# A nanobody against the corrinoid protein MtbC1

The surface that this nanobody covered on the methanogenic corrinoid protein MtbC1 was made of helices and loops rich in glutamate, with hydrophobic side chains among the acids.

Target sequence: MTKEKMLKEIAENLVEMEPENVVKLCNEALNLGILPEEIIDNGLIAGMDEVGKLYEEEEYFVPEVLICADALYAGLDVVKPHITTEDATKPIKVVIGVVQGDTHDIGKIL

Starting nanobody: DVQLQASGGGSVQAGGSLRLSCVASQNDSDIRPTGWYRQVPGSQRERVALIVKQRTFYAGSVEGRFTISRDNAKNSIYLQMNNLKPEDSAVYYCRAKLGLIYWGQGTQVTVSS

Predicted starting complex, target first:
Amino acid sequence: MTKEKMLKEIAENLVEMEPENVVKLCNEALNLGILPEEIIDNGLIAGMDEVGKLYEEEEYFVPEVLICADALYAGLDVVKPHITTEDATKPIKVVIGVVQGDTHDIGKIL
Amino acid sequence: DVQLQASGGGSVQAGGSLRLSCVASQNDSDIRPTGWYRQVPGSQRERVALIVKQRTFYAGSVEGRFTISRDNAKNSIYLQMNNLKPEDSAVYYCRAKLGLIYWGQGTQVTVSS
Repeated sequence: MTKEKMLKEIAENLVEMEPENVVKLCNEALNLGILPEEIIDNGLIAGMDEVGKLYEEEEYFVPEVLICADALYAGLDVVKPHITTEDATKPIKVVIGVVQGDTHDIGKIL
Repeated sequence: DVQLQASGGGSVQAGGSLRLSCVASQNDSDIRPTGWYRQVPGSQRERVALIVKQRTFYAGSVEGRFTISRDNAKNSIYLQMNNLKPEDSAVYYCRAKLGLIYWGQGTQVTVSS
């Protein structure tokens, strides 16, 4: 499976509310040597951006988004330990704005 | 070109049942029906039910009375509507998502008291 295909599968499984598959695919991506930041940015976050579009289009509502977020965090738990960071002082910024009927930014989780 | 075909509407007395069907016209397509929506003239379309993989979601007004299901071999979804009420009267639409939103033609459901 190519890198691009793997990352697309991660994003698709996140959108489809499949946290166990996201974990499996994230592990497979790491074993193939795909960089952790690529898995996060082009797999997990890309999937969450699509969830944001589905929410904006009123196809997904809060319950669906929350399960997708569970899949995101499950994938992050697999990938984060493999991130090369210089220091534990680097802040992890997570902005989750889930407010019905108003503007919010679901895609800014990290 | 892919089309979604919704069928199974009709007239029924309150307390009755109907089963709606929605099929994508191309079985080899990646386009899969995922949800049922309904619209009363003069109102916005509202989501009635959604099915994604093994998960199902319902509007509160229909929960416990309606059941969405999928047959992947036929590229179809269904909506079993039990204990129908006059307020369920609407045009029902099915929807698919694959990069683009596809709507089926509506089927009229009329529930008389």

All structures and binding effects described here were computed, and none was measured. Residues are numbered sequentially along each chain, with no antibody numbering scheme.

The nanobody's CDR2 lay across the target's Glu16, Met17, Tyr60, Glu64 and Ile67, while CDR3 faced the target's Glu50, Leu54, Glu57 and Glu59. Each trial made one or more replacements in the baseline, meaning the best design up to that point.

## The three CDR loops

Trial 1 combined P33L, K97R and L100D. The binder's Pro33 (CDR1) and Leu100 (CDR3) had no steady contact, while its Lys97 (CDR3) formed salt bridges with the target's Glu50 and Glu57 and packed on Leu54 and Glu59. For this variant, binding was expected to be far stronger than the starting design's, and it became the baseline. Arg97 bridged the target's Glu57 and Glu59, and the binder's Thr34 now packed on Glu59. Leu33 and Asp100 made no steady contact. Arginine's broad guanidinium group may suit neighboring carboxylates, but this trial could not apportion the credit.

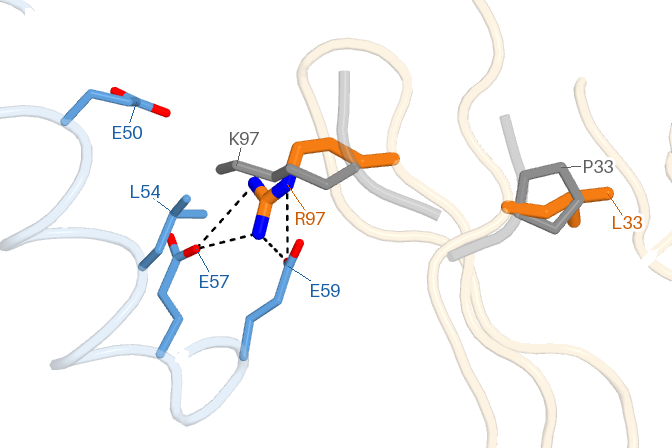
K97R and P33L with target Glu50, Leu54, Glu57 and Glu59, showing old side chains in gray, new ones in orange and target residues in blue. Only one of the repeated predictions is pictured each time, with dashes for its possible hydrogen bonds; the text counts only contacts that most of the models share.

Trial 2 made F57W in CDR2, where the binder's Phe57 packed on the target's Met17, Glu64 and Ile67. Against the baseline, the prediction was far worse. No reliable pose emerged, perhaps because the larger indole did not fit the space that held the phenyl ring.

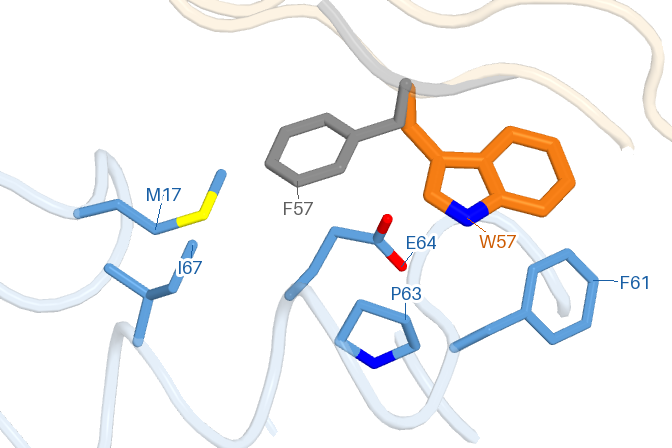
F57W, overlaid on the earlier pose, with target Met17, Phe61, Glu64 and Ile67.

Trial 3 examined D30R, at a CDR1 aspartate with no lasting target contact. Predicted binding was diminished by it. Arg30 found no partner either, so the contacts did not explain the loss. Adding positive charge was evidently not enough, even against an acidic target.

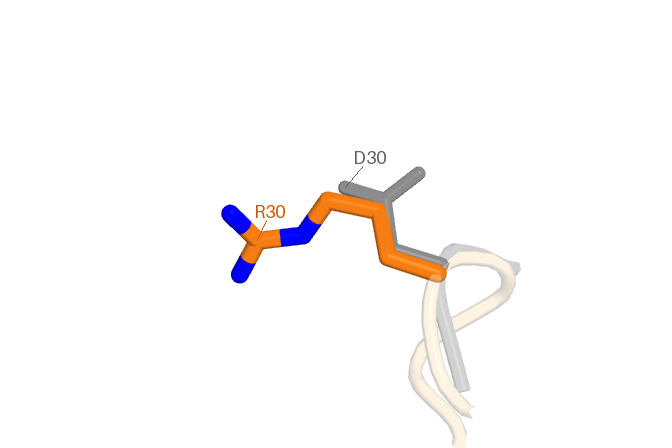
D30R, with no target residue near enough to be drawn.

Trial 4 brought together S29I, L33F and I101S. The binder's Ser29 and Leu33 in CDR1 had no steady contacts, and Ile101 in CDR3 packed on the target's Glu57. For this combination, predicted binding was lower. Phe33 only grazed the target's Val15 and Tyr60, and Ile29 and Ser101 held no contact. The binder also lost its Arg97 salt bridges and its Thr34 packing, which may account for the decline.

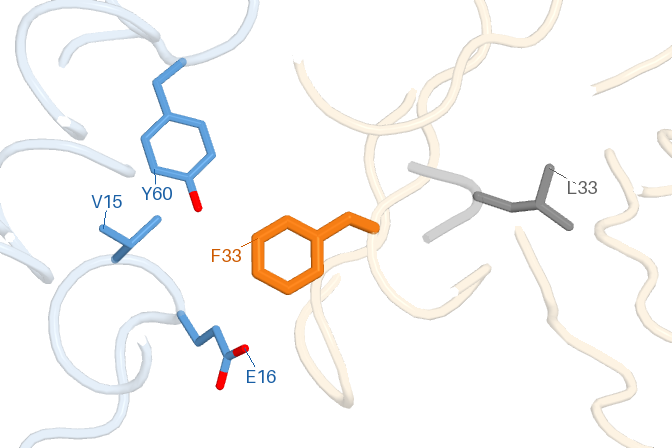
L33F, with the old binder overlaid on the new pose, beside target Val15, Glu16 and Tyr60.

## The charged contacts of CDR2 and CDR3

Trial 5 joined K53R, F57R and R95K. The binder's Lys53 (CDR2) and Arg95 (CDR3) packed and formed salt bridges with the target's Glu16 and Glu59, respectively, and Phe57 lay on Met17, Glu64 and Ile67. Binding was expected to be far weaker than the baseline's. The variant could not be placed with confidence. Both basic positions had kept their charge, so the loss may have come from altered side-chain geometry or from putting a charge against the target's Met17 and Ile67.

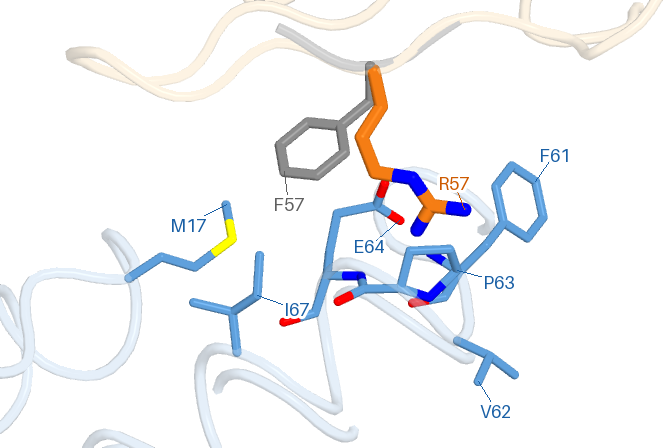
F57R, overlaid on the earlier pose, with target Met17, Phe61, Glu64 and Ile67.

Trial 6 made R95Q alone, replacing the binder arginine paired with the target's Glu59. Relative to the baseline, it was predicted to be far worse, and no dependable pose was found. Glutamine can donate hydrogen bonds but is shorter and neutral, which suggested that the salt bridge was an important anchor.

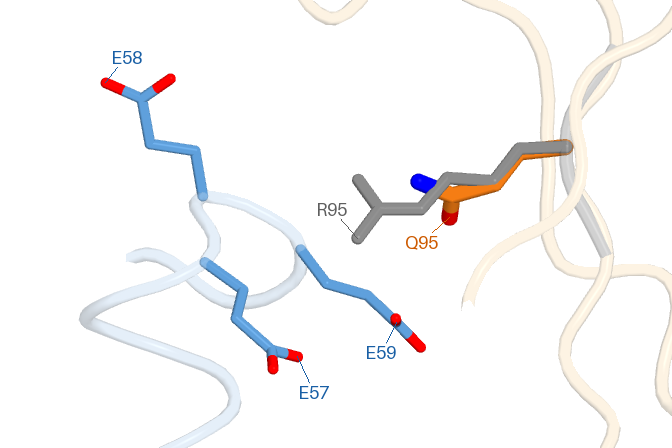
R95Q, overlaid on the earlier pose, with target Glu57, Glu58 and Glu59.

Trial 7 examined I101S by itself, removing the binder isoleucine that packed on the target's Glu57. Modelled binding was enhanced, and this variant became the baseline. Ser101 only brushed the target's Glu57 and Glu59. A small polar side chain may sit more comfortably beside carboxylates than a branched hydrocarbon does. The result also pointed to the CDR1 replacements as the likelier trouble in trial 4.

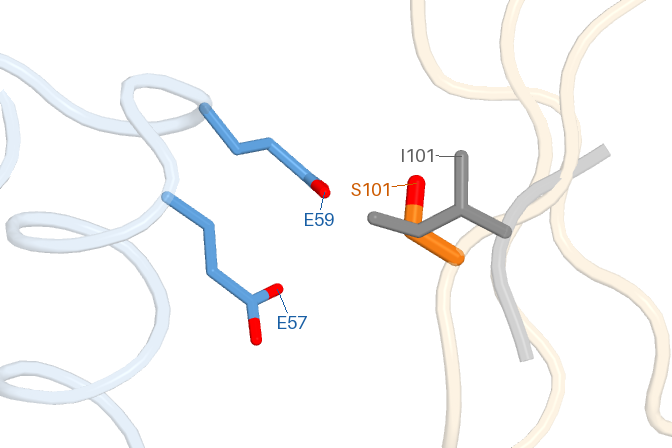
I101S with target Glu57 and Glu59.

## The CDR2 face and its CDR3 neighbors

Trial 8 made F57L, again at the binder ring resting on the target's Met17, Glu64 and Ile67. For F57L, predicted binding was far lower, and the pose was uncertain. Leucine kept the hydrophobic character, so the site seemed to need the ring's flat shape or reach as well.

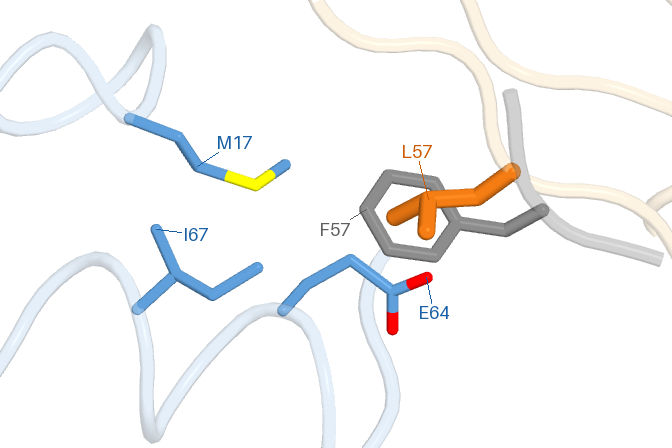
F57L with target Met17, Glu64 and Ile67.

Trial 9 combined L50M, V52L and S101N. In CDR2, Leu50 packed on the target's Tyr60 and Glu64, and Val52 on Glu16, Met17 and Tyr60, while Ser101 in CDR3 skimmed Glu57 and Glu59. We would expect this variant to bind far more weakly than the baseline. It had no trustworthy pose. Longer side chains may have crowded the packing around the target's Tyr60, though none was tested alone.

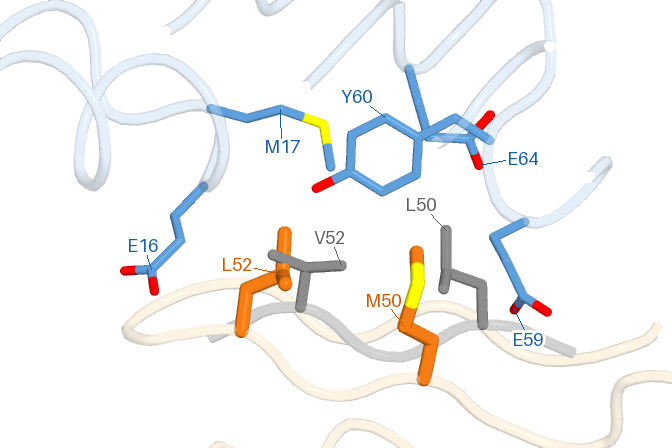
V52L and L50M with target Glu16, Met17, Tyr60 and Glu64.

Trial 10 made K53H, R95K and R97L. The binder's Lys53 paired with the target's Glu16, and Arg95 paired with Glu59 and hydrogen-bonded to the Glu57 backbone. Arg97 bridged Glu57 and Glu59, packed on Leu54 and lay near the like charge of the target's own Lys53. The computed comparison with the baseline was far worse, with no settled pose. Leucine is uncharged and histidine mostly so, and the loss of salt bridges was a plausible cause.

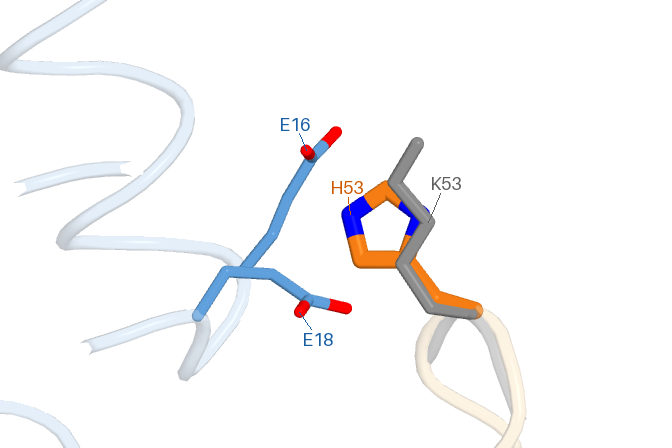
K53H, overlaid on the earlier pose, with target Glu16 and Glu18.

## The CDR3 edge of the interface

Trial 11 examined D100M, where the binder's Asp100 lightly touched the target's Lys53. Predicted binding was reduced by it. Met100 made no steady contact, although the binder's Thr34 gained a hydrogen bond to the target's Glu59. The aspartate may have offered a loose attraction to the lysine that methionine could not.

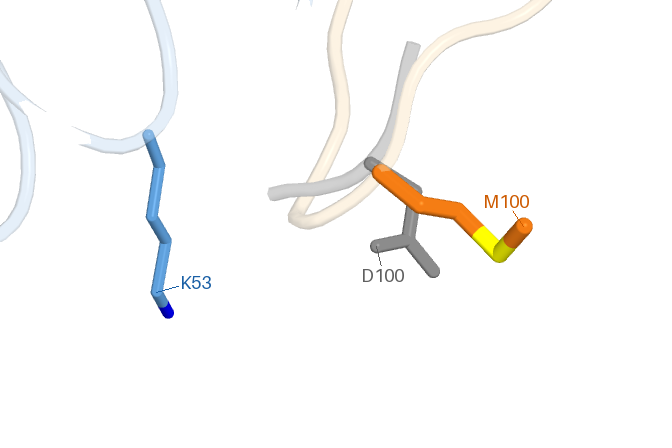
D100M with target Lys53.

Trial 12 grouped Q54E, D100G and S101P. The binder's Gln54 (CDR2) had no steady partner, Asp100 grazed the target's Lys53, and Ser101 grazed Glu57 and Glu59. For this set, modelled binding was lower. Glu54 and Gly100 held no contact, and Pro101 packed on the target's Glu57. The binder's Arg95 gained a salt bridge to Glu57, and Arg97 gained one to Glu50 along with packing on Glu59. These added contacts did not explain the decline, which might reflect the lost aspartate or an altered loop backbone.

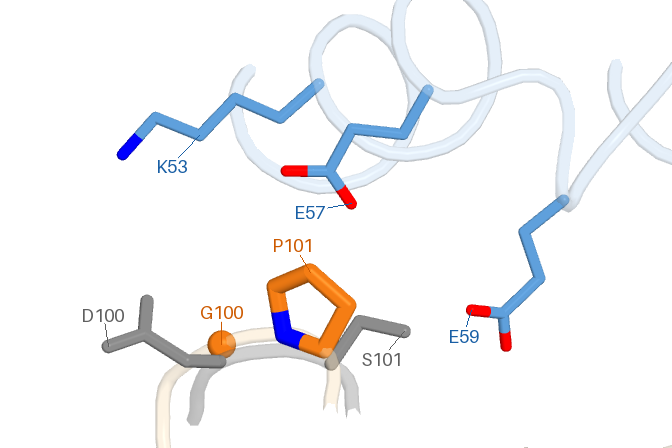
S101P and D100G with target Lys53, Glu57 and Glu59.

Trial 13 combined K53S, R97M and D100M. These replaced the binder lysine paired with the target's Glu16, the arginine bridging Glu57 and Glu59, and the aspartate near the target's Lys53. Binding was expected to be far weaker than the baseline's, and no credible pose appeared. The drop exceeded that of D100M alone, consistent with a need for positive charge at binder position 53, 97 or both.

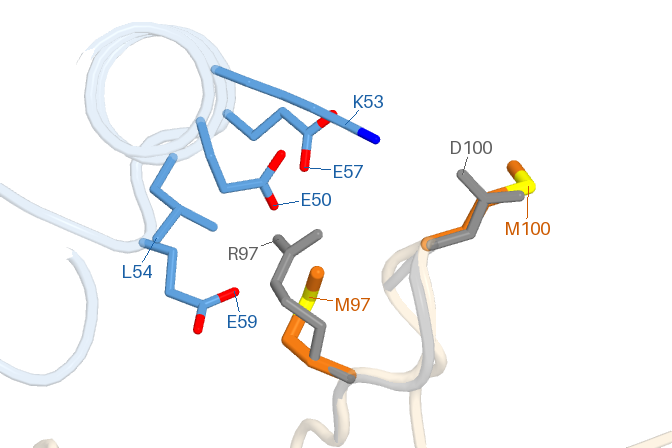
R97M and D100M, overlaid on the earlier pose, with target Glu50, Lys53, Leu54, Glu57 and Glu59.

## The packing surface and the flanking loops

Trial 14 made F57M, at the binder phenylalanine that covered the target's Met17, Glu64 and Ile67. Set beside the baseline, it was predicted to be far worse. Met57 packed only on Glu64, and a new hydrogen bond from the binder's Thr34 to the target's Glu59 did not compensate. A flexible chain apparently could not cover Met17 and Ile67 as the phenyl ring had.

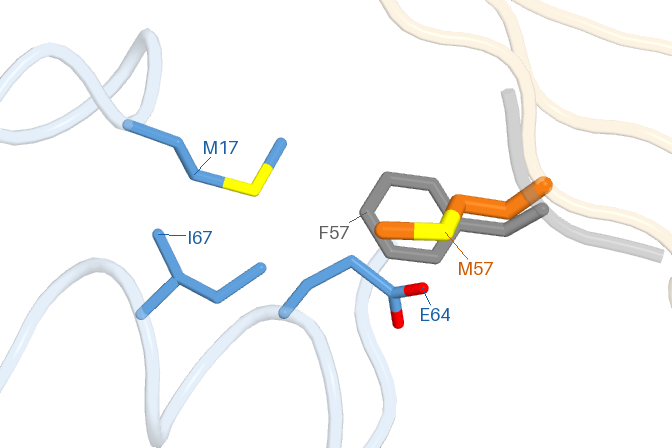
F57M with target Met17, Glu64 and Ile67.

Trial 15 examined L50I, R95G and G99S. The binder's Leu50 packed on the target's Tyr60 and Glu64, Arg95 held Glu59 and the Glu57 backbone, and Gly99 (CDR3) just reached the target's Lys53. Computed binding was greatly diminished, and the pose was unresolved. Given trial 6, losing Arg95 could have been enough, so little could be learned about the other replacements.

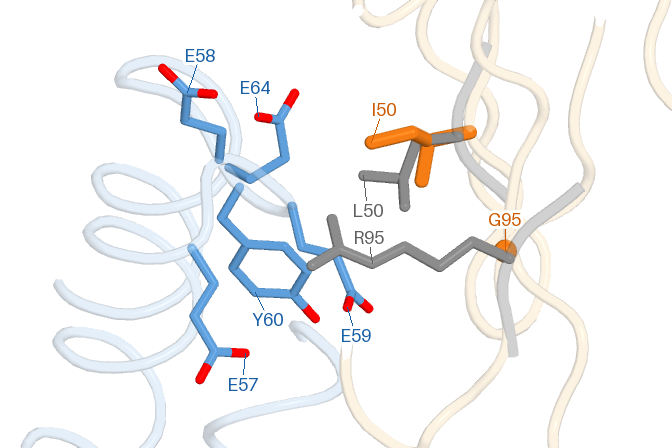
L50I and R95G, overlaid on the earlier pose, with target Glu57, Glu59, Tyr60 and Glu64.

Trial 16 made L33P, restoring the original CDR1 proline in place of a leucine with no steady contact. For L33P, predicted binding was lower. Pro33 made no contact either, but the binder's Thr34 lost its packing on the target's Glu59, and Arg97 no longer lay near the target's Lys53. Position 33 probably acted indirectly, with proline restricting the backbone next to Thr34.

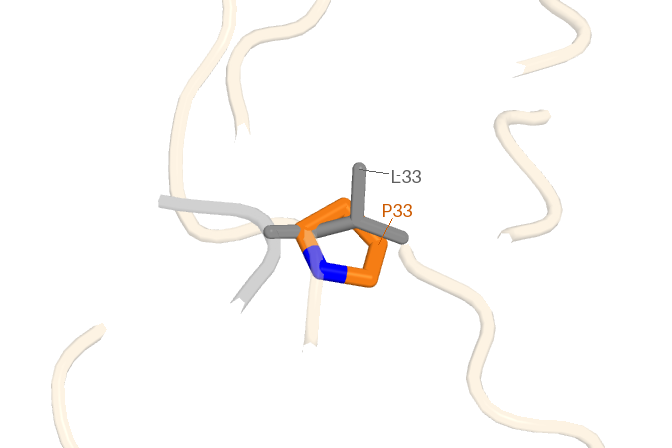
L33P, with no target residue near enough to be drawn.

Trial 17 made R97K, returning to lysine where the binder's arginine bridged the target's Glu57 and Glu59, packed on Leu54 and lay near Lys53. We would expect far weaker binding than the baseline's. Lys97 kept the contacts with Leu54 and Glu57 but lost the salt bridge to Glu59. With the charge unchanged, this suggested that arginine's ability to span both glutamates mattered, and that K97R had contributed to the gain in trial 1.

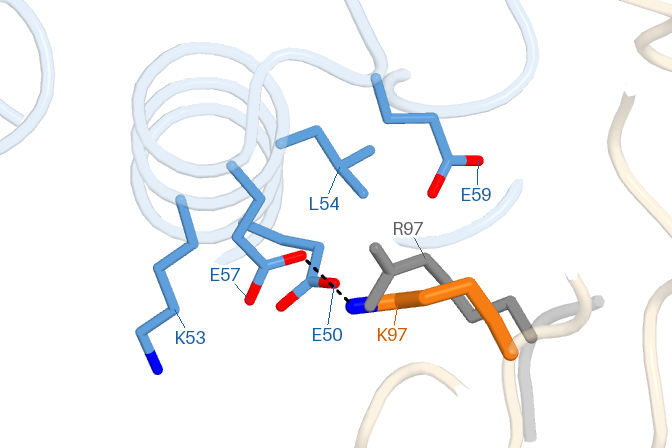
R97K with target Glu50, Lys53, Leu54, Glu57 and Glu59.

Trial 18 combined L50F, F57L and S101H. The binder's Leu50 packed on the target's Tyr60 and Glu64, Phe57 packed on Met17, Glu64 and Ile67, and Ser101 brushed Glu57 and Glu59. Against the baseline, the prediction was far worse, without a reliable pose. F57L alone had fared similarly, and a ring at binder position 50 did not rescue it.

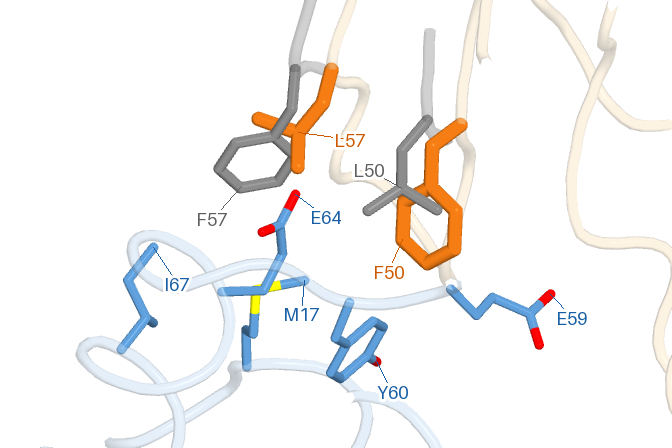
L50F and F57L with target Met17, Glu59, Tyr60, Glu64 and Ile67.

## The whole interface

The best design was that of trial 7, carrying P33L, K97R, L100D and I101S. It was predicted to bind far better than the starting nanobody, and its modelled interface was confident.

Final nanobody: DVQLQASGGGSVQAGGSLRLSCVASQNDSDIRLTGWYRQVPGSQRERVALIVKQRTFYAGSVEGRFTISRDNAKNSIYLQMNNLKPEDSAVYYCRARLGDSYWGQGTQVTVSS

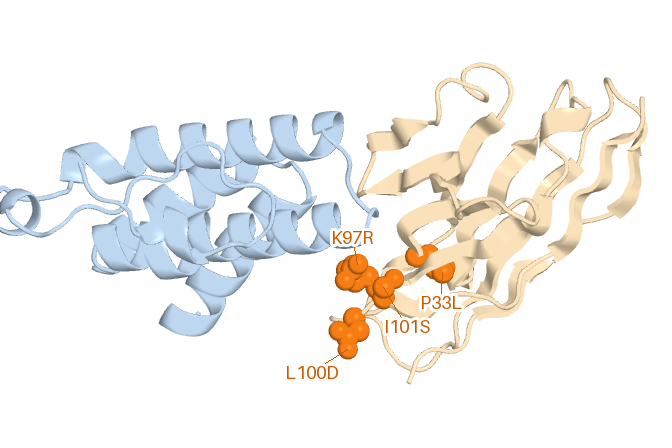
The final complex, with the target in pale blue, the binder in pale orange and the side chains that differ from the start as orange spheres.

The predictions favored a binder that met the target's Glu57 and Glu59 with arginines at positions 95 and 97, and covered Met17 and Ile67 with phenylalanine at 57. Around these, they favored a small polar serine at binder position 101, aspartate over methionine at 100, and leucine over proline at 33.

The binder's Leu50 and Val52 packed on the target's Tyr60, and its Lys53 paired with Glu16. These were changed only in combinations, so the case for keeping them was less direct. The binder's Tyr37, Arg47 and Arg55 hydrogen-bonded to the target backbone at Glu58, Glu59 and Met17, respectively, and Arg47 also paired with Glu64, but none of them was varied.

The predictions argued against neutralizing the binder's Arg95, substituting lysine for Arg97, or exchanging Phe57 for a larger ring or a nonaromatic chain. On this acidic surface, they favored positive charge placed directly against glutamates, next to closely fitted hydrophobic packing.